An arginine juts from a helix of the target, antibiotic biosynthesis monooxygenase from Bacillaceae, offering a binder both a positive charge and a long stalk to lean against. The binder here is a nanobody (VHH).

Target sequence: MKPITINAIMTAKPGMEDNLFQEMQKMVAPSRAEKGCEEYTLHQSVEQEGVFVFYETWQDEEALKEHVATKHYQNYRRKIESLVEKREVYRLTKV

Starting nanobody: QVQLQESGGGLVQPGGSLRLSCAASGFTDDVIASSWVRQAPGEGREWVSFIIASNGKTYYADSVKGRFTIARDNVKNTLYLLMDSLKSDDTAVYYCAKAVLLKSGDPIDYWGQGTQVTVSS

The predicted pose of the binder on its target:
């Protein structure tokens, strides 16, 4: 089994920064409670207002699929669609 | 080219029923979850129901539980939403959405164009 690291970078639409932050913050506790979650941490940019990052580590591909299949993930994705200007997601391996 | 097309919306009286359909084509990656999402005038999008592709498990928002049923036909590649006991607050544009995990590892959603449901006396 090979751990999967995800960086999910969200840029809020102008004026939606606090709303996006609140929705992203709601994801932290339920995602950390998932059996396959090894890390789930929310960061914000120190230089650019409205840029937030999830740093995630999942035990394997199946754990990531289970995360996408959760109620909290699907609800979150629907709610942020009107809040996000740009979403960038990177799947990473440690070098 | 991925395509999702909703149909089956319309005008219905309170207490009435509708069946929405979402025809899907062009997917090259495995679909993880299929969902219905609605948007009422002047509101954000609200998750209604989703079904997990691998095991068929279904989930419903509290506002529709017991009244709506999500179903799929894998032969026709069609997702359904059976709506019973409709209320005026069910008035919305209903979208079909499908969550995919790309080979790159990016979880993305594909969306249909939506179908209008109007519940009024």

All structures and shifts in binding come from computation, not measurement. Numbering runs sequentially along each chain, without an antibody scheme. Each trial mutates the best nanobody so far, called the template, and is compared with it.

Binder Ile52 rests on target Ala69, Ala97 grazes target Arg78, and Leu101 lies against target Leu64 and Lys65. Does mutating isoleucine 52 to leucine, alanine 97 to glycine and leucine 101 to aspartate tend to improve or spoil binding?

Prediction: It tends to spoil it badly. No reliable complex emerges. Charge on a greasy patch may be costly, but the three mutations cannot be separated.

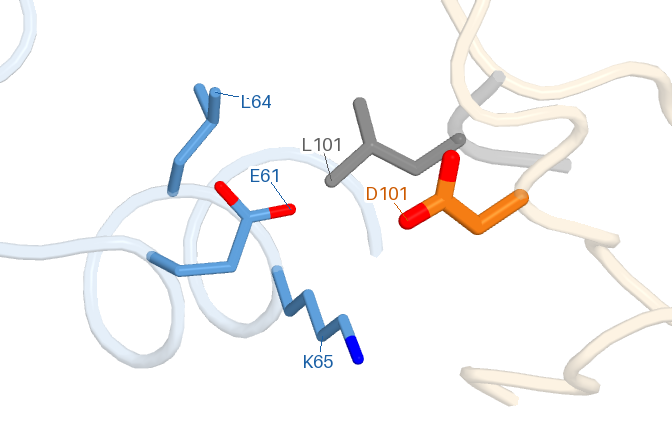
Leucine 101 to aspartate, with the old side chain gray, the new one orange, and target Glu61, Leu64 and Lys65 blue. Only one of the repeated predictions is pictured each time, with dashes for its possible hydrogen bonds; only those that persist from model to model count as bonds in the text.

Binder Lys103, in CDR3, has no lasting target contact. Would lysine 103 to aspartate hurt how the nanobody sticks?

Prediction: No, it should help. Asp103 only brushes target Arg91, but a negative charge plausibly suits that neighbor better than a positive one. This becomes the template.

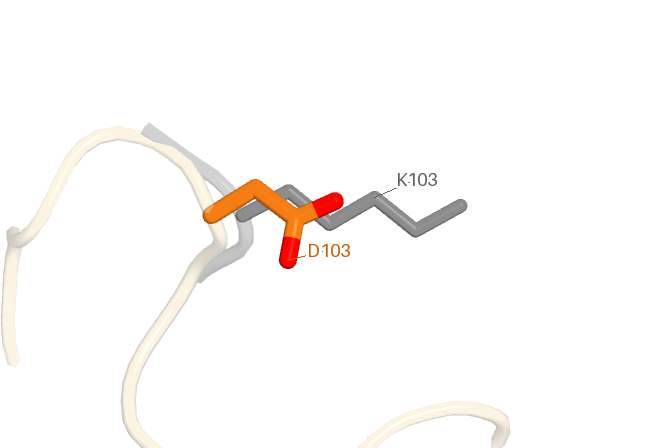
Lysine 103 to aspartate, with no target residue near enough to draw.

Binder Ser104 skims target Arg91, while Asp106 pairs with target Arg87 and touches Val89. Binder Asp109 forms salt bridges with target Arg77 and Arg78, near Glu81. Suppose serine 104 to tyrosine, aspartate 106 to leucine and aspartate 109 to glutamate are introduced. What happens to binding?

Prediction: It probably weakens. Tyr104 gains a backbone hydrogen bond with target Arg91 and Glu109 keeps the bridges, but Leu106 cannot pair with Arg87. Binder Pro107 also loses its hold on target Val68, Arg77 and Arg87. The losses seem to outweigh the gain.

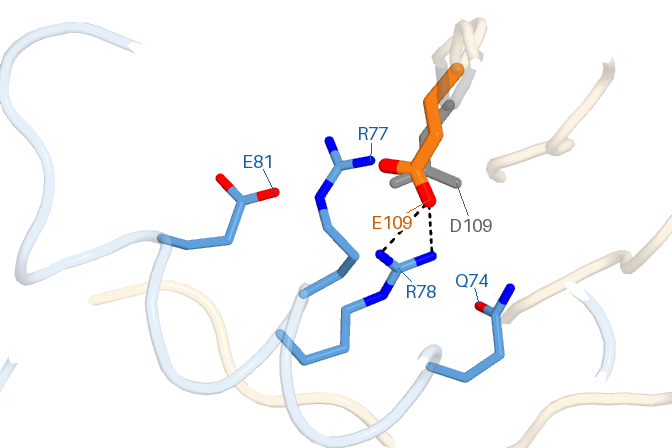
Aspartate 109 to glutamate, with target Gln74, Arg77, Arg78 and Glu81.

Binder Asp29 makes no steady contact, Ile52 meets target Ala69, and Ala99 grazes target Val68 and Gln74. Do aspartate 29 to phenylalanine, isoleucine 52 to valine and alanine 99 to valine together improve or spoil binding?

Prediction: They are expected to spoil it severely. Without a dependable pose, the contacts cannot say why.

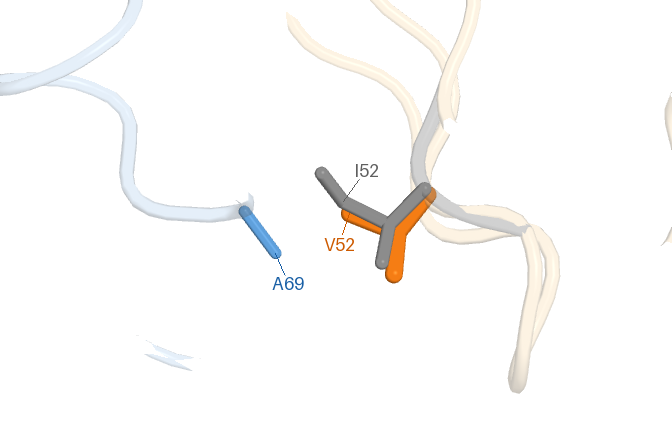
Isoleucine 52 to valine beside target Ala69, overlaid on the template's pose.

Binder Ile32, in CDR1, sits against target Lys65, Val68 and Ala69. Would isoleucine 32 to valine hurt binding?

Prediction: Yes, it is likely to hurt. Val32 no longer reaches target Lys65, and binder Val37 and Trp111 slip off target Arg78. Isoleucine's extra carbon apparently helps seat the nanobody.

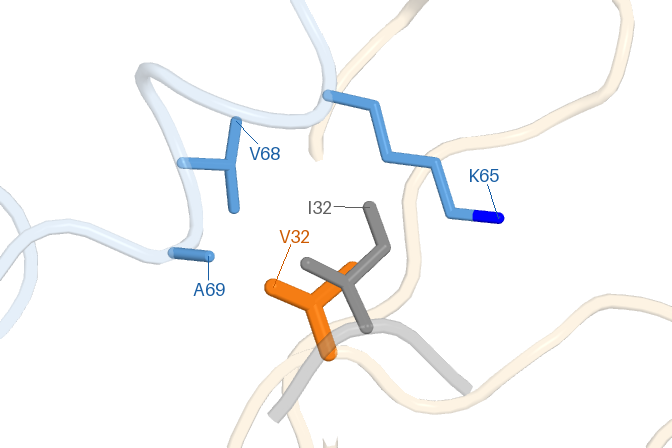
Isoleucine 32 to valine, with target Lys65, Val68 and Ala69.

Binder Ile52, in CDR2, leans on target Ala69. Suppose isoleucine 52 to valine is introduced alone. What happens to binding?

Prediction: It likely improves. Val52 keeps the contact, and binder Asp109 is no longer close to the like charge of target Glu81. The smaller side chain may let the interface settle more comfortably. The mutation is carried forward.

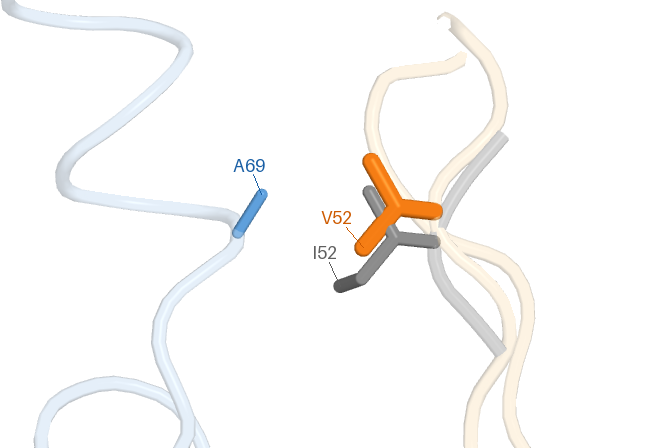
Isoleucine 52 to valine, next to target Ala69.

Binder Asp106, in CDR3, forms a salt bridge with target Arg87 and touches Val89. Does aspartate 106 to glutamate tend to improve or spoil binding?

Prediction: It tends to spoil it. Both contacts survive, so they do not explain the decline. Perhaps the longer side chain fits less easily.

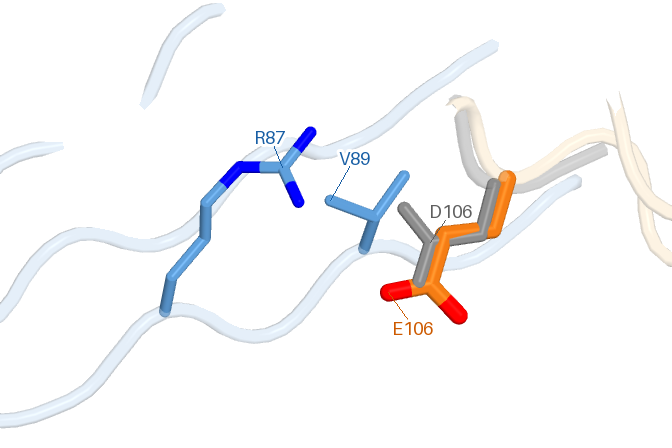
Aspartate 106 to glutamate, with target Arg87 and Val89.

Binder Pro107 nestles against target Val68 and Tyr73, with backbone hydrogen bonds to Arg77 and Arg87. Would proline 107 to leucine hurt binding?

Prediction: Yes, it should hurt greatly. No convincing pose remains. Proline's ring probably holds CDR3 in the shape those bonds require.

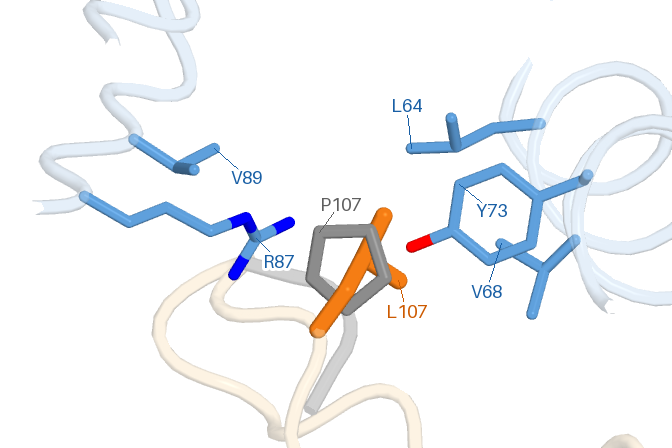
Proline 107 to leucine, among target Leu64, Val68, Tyr73, Arg87 and Val89.

Binder Asp29, in CDR1, has no regular partner on the target. Suppose aspartate 29 to phenylalanine is introduced alone. What happens to binding?

Prediction: It probably weakens sharply, and the nanobody cannot be placed reliably. Contacts offer no explanation, though the loop's shape may be affected. This mutation could also account for the earlier triple that includes it.

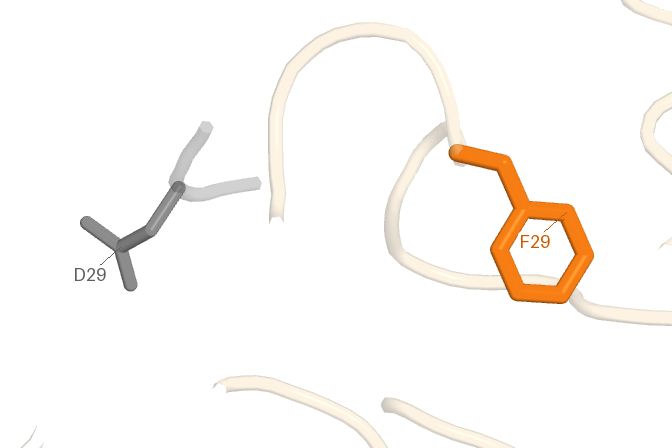
Aspartate 29 to phenylalanine on the template's pose, with no target residue near enough to draw.

Binder Leu101 covers target Glu61, Leu64 and Lys65, Asp106 engages target Arg87 and Val89, and Ile108 grazes that arginine. Do leucine 101 to isoleucine, aspartate 106 to phenylalanine and isoleucine 108 to leucine improve or spoil binding?

Prediction: They are likely to spoil it badly. Ile101 trades target Glu61 for Val68, Phe106 forfeits the salt bridge, and Leu108 makes no steady contact. Binder Ser35 gains a hydrogen bond to target Arg78, but Pro107 releases target Val68 and Arg77. The lost bridge is one plausible cause among several.

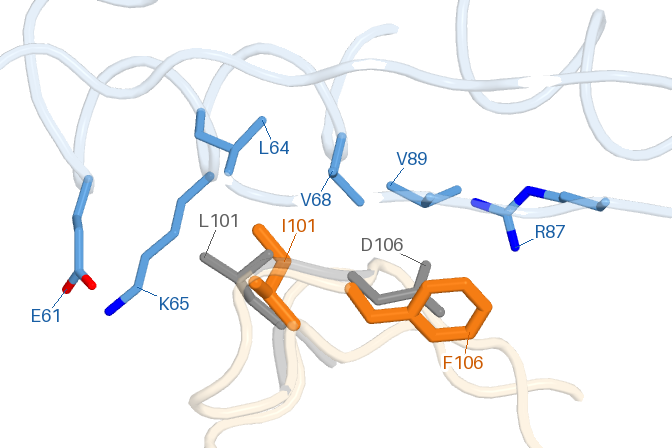
Leucine 101 to isoleucine and aspartate 106 to phenylalanine, with target Glu61, Leu64, Lys65, Val68, Arg87 and Val89.

Binder Phe50, in CDR2, spreads across target Ala69, Lys71 and Gln74. Would phenylalanine 50 to threonine hurt binding?

Prediction: Yes, it is expected to hurt. Thr50 hardly reaches target Ala69 and Gln74. Binder Ala33, Ser35 and Trp47 pick up contacts there, but seemingly cannot replace the broad ring.

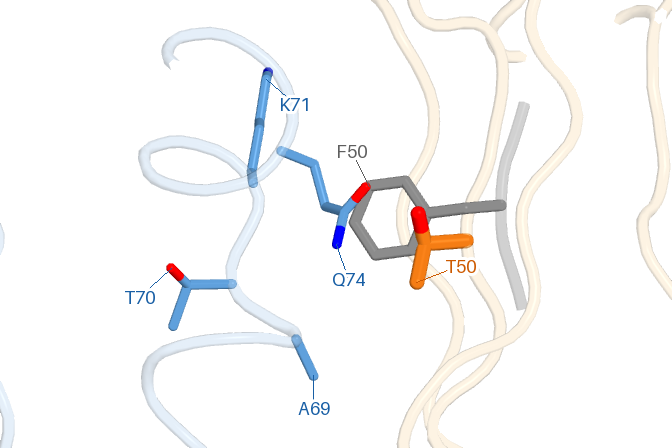
Phenylalanine 50 to threonine, with target Ala69, Thr70, Lys71 and Gln74.

Binder Ser35 lightly touches target Gln74. Suppose serine 35 to aspartate is introduced. What happens to binding?

Prediction: It probably falls steeply, leaving no trustworthy pose. A charged group may be hard to accommodate where little water can reach it.

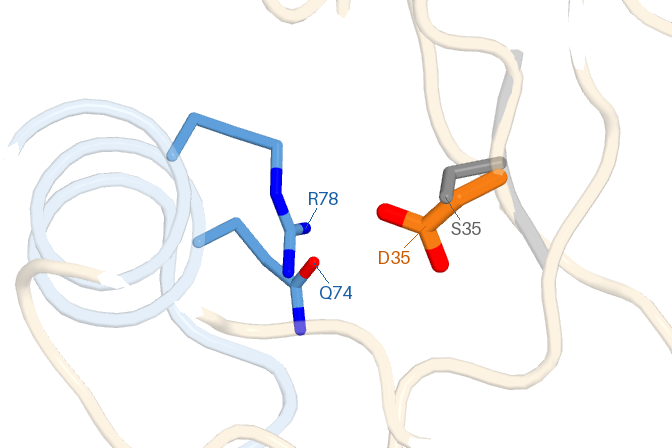
Serine 35 to aspartate on the template's pose, with target Gln74 and Arg78.

Binder Ile32 touches target Lys65, Val68 and Ala69, Val52 shares that alanine, and Asp106 engages target Arg87 and Val89. Do isoleucine 32 to valine, valine 52 to isoleucine and aspartate 106 to glutamate improve or spoil binding?

Prediction: They tend to spoil it severely. Ile52 still meets target Ala69, but Val32 loses target Lys65, Glu106 makes no salt bridge, and binder Leu101 leaves target Glu61. Each new residue is also the poorer choice when compared alone, so their costs likely accumulate.

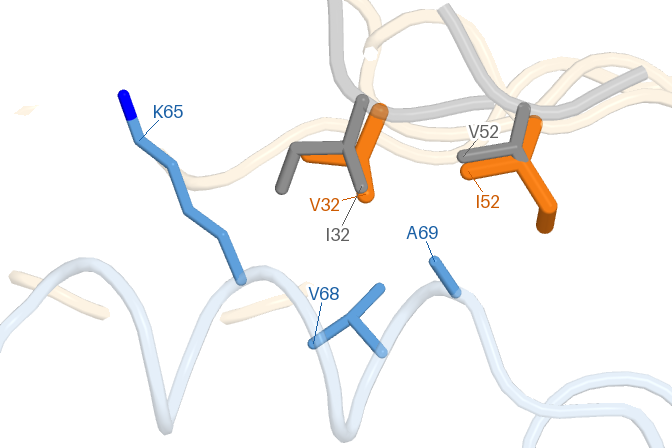
Isoleucine 32 to valine and valine 52 to isoleucine, with target Lys65, Val68 and Ala69.

Binder Asp106 pairs with target Arg87 beside Val89. Would aspartate 106 to arginine hurt binding?

Prediction: Yes, it should hurt a great deal. Arg106 still touches target Val89, but the bridge disappears, as does binder Pro107's bond to target Arg77. Repulsion presumably replaces attraction, and a new hydrogen bond from binder Ser35 to target Arg78 does not compensate.

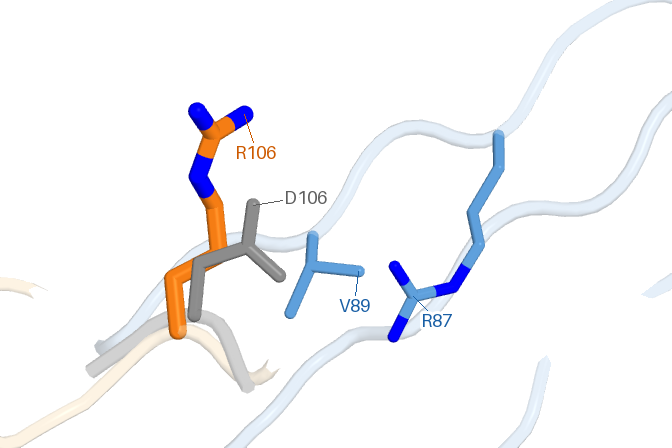
Aspartate 106 to arginine, with target Arg87 and Val89.

Binder Val52 meets target Ala69, Pro107 engages target Val68, Tyr73, Arg77 and Arg87, and Asp109 pairs with target Arg78. Suppose valine 52 to tryptophan, proline 107 to tryptophan and aspartate 109 to glutamine are introduced. What happens to binding?

Prediction: It probably weakens drastically, with no credible complex. Added bulk, a looser loop and the missing charge could each contribute.

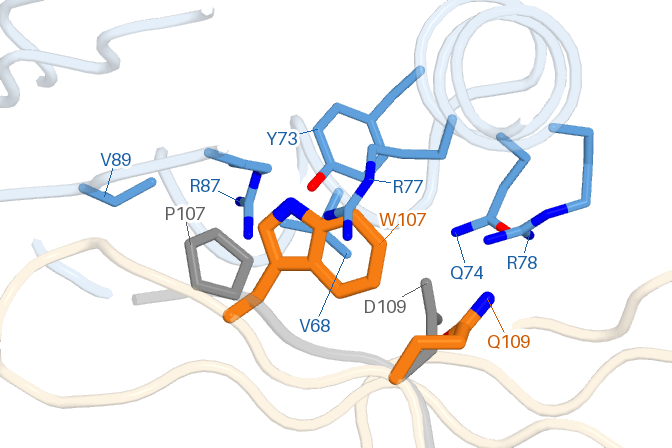
Proline 107 to tryptophan and aspartate 109 to glutamine on the template's pose, with target residues including Val68, Tyr73, Arg77, Arg78 and Arg87.

Binder Val31 has no steady contact, Ala33 grazes target Gln74, and Ala99 skims target Val68 and Gln74. Do valine 31 to isoleucine, alanine 33 to isoleucine and alanine 99 to threonine improve or spoil binding?

Prediction: They tend to improve it. Ile33 presses on target Ala69 and Gln74, Thr99 just brushes target Val68, and Ile31 stays clear. Binder Trp47 also reaches target Gln74, though Pro107 loses its bond to target Arg87. Fuller packing may explain the gain, but no mutation is isolated. All three join the template.

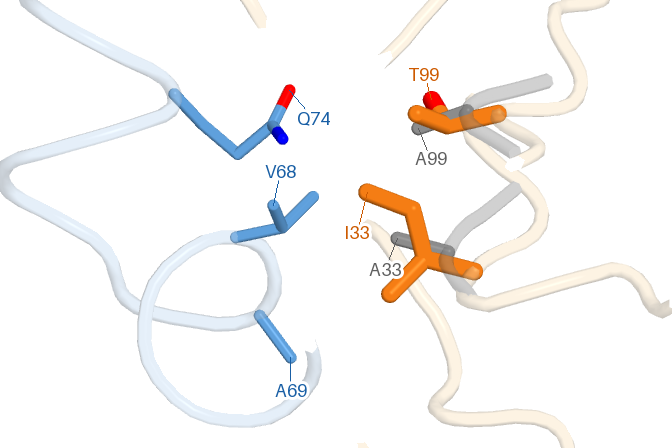
Alanine 33 to isoleucine and alanine 99 to threonine, with target Val68, Ala69 and Gln74.

Binder Ile31 has no lasting contact with the target. Would isoleucine 31 to valine hurt binding?

Prediction: No, likely no real effect. Val31 makes no steady contact either, suggesting that the preceding gain comes from position 33, 99 or both. The template keeps Ile31.

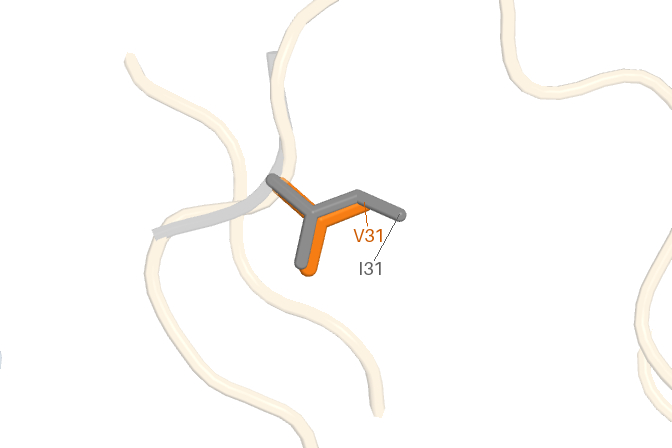
Isoleucine 31 to valine, with no target residue near enough to draw.

Binder Ser35 still grazes target Gln74. Suppose serine 35 to aspartate is introduced into this newer template. What happens to binding?

Prediction: It probably weakens sharply again, with no reliable pose. The repeat suggests that aspartate suits this position poorly in either setting.

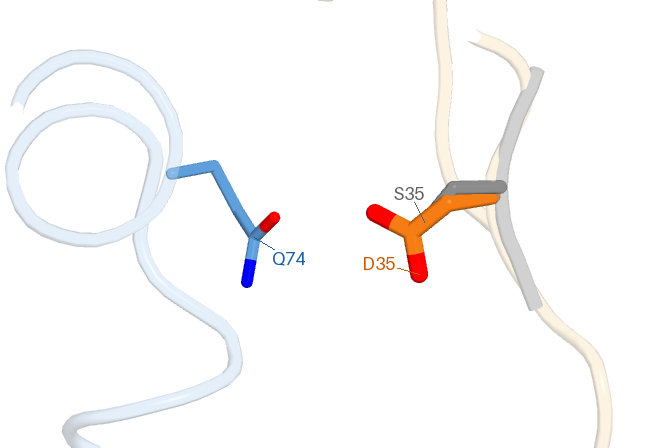
Serine 35 to aspartate on the template's pose, beside target Gln74.

The best design overall carries valine 31 to isoleucine, alanine 33 to isoleucine, isoleucine 52 to valine, alanine 99 to threonine and lysine 103 to aspartate. It is predicted to bind far better than the start, with a confidently modelled interface.

Its sequence: QVQLQESGGGLVQPGGSLRLSCAASGFTDDIIISSWVRQAPGEGREWVSFIVASNGKTYYADSVKGRFTIARDNVKNTLYLLMDSLKSDDTAVYYCAKTVLLDSGDPIDYWGQGTQVTVSS

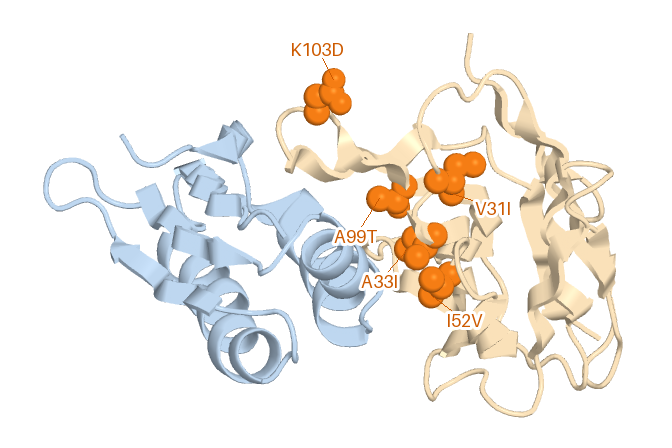
The whole final complex, with the target pale blue, the binder pale orange and side chains that differ from the start as orange spheres.

The predictions favor a binder that covers the target's helical face, from Glu61 to Gln74, with well-sized hydrophobic side chains: isoleucine at 32, an aromatic ring at 50, compact valine at 52 and leucine at 101, plus Ile33 and Thr99 taken together. In the binder's framework, Val37 and Trp111 lean on target Arg78, Trp47 and Tyr59 meet target Lys71, and Arg45 pairs with target Glu81, though no trial varies them.

For the target's arginines, the predictions favor an acidic CDR3: Asp106 for Arg87, Asp109 for Arg78 and Asp103 near Arg91, with Pro107 presenting the backbone to Arg77. They disfavor lengthening the acid at binder position 106 or reversing its charge, replacing the proline, shrinking 32 or 50, and placing aspartate at 35 or phenylalanine at 29.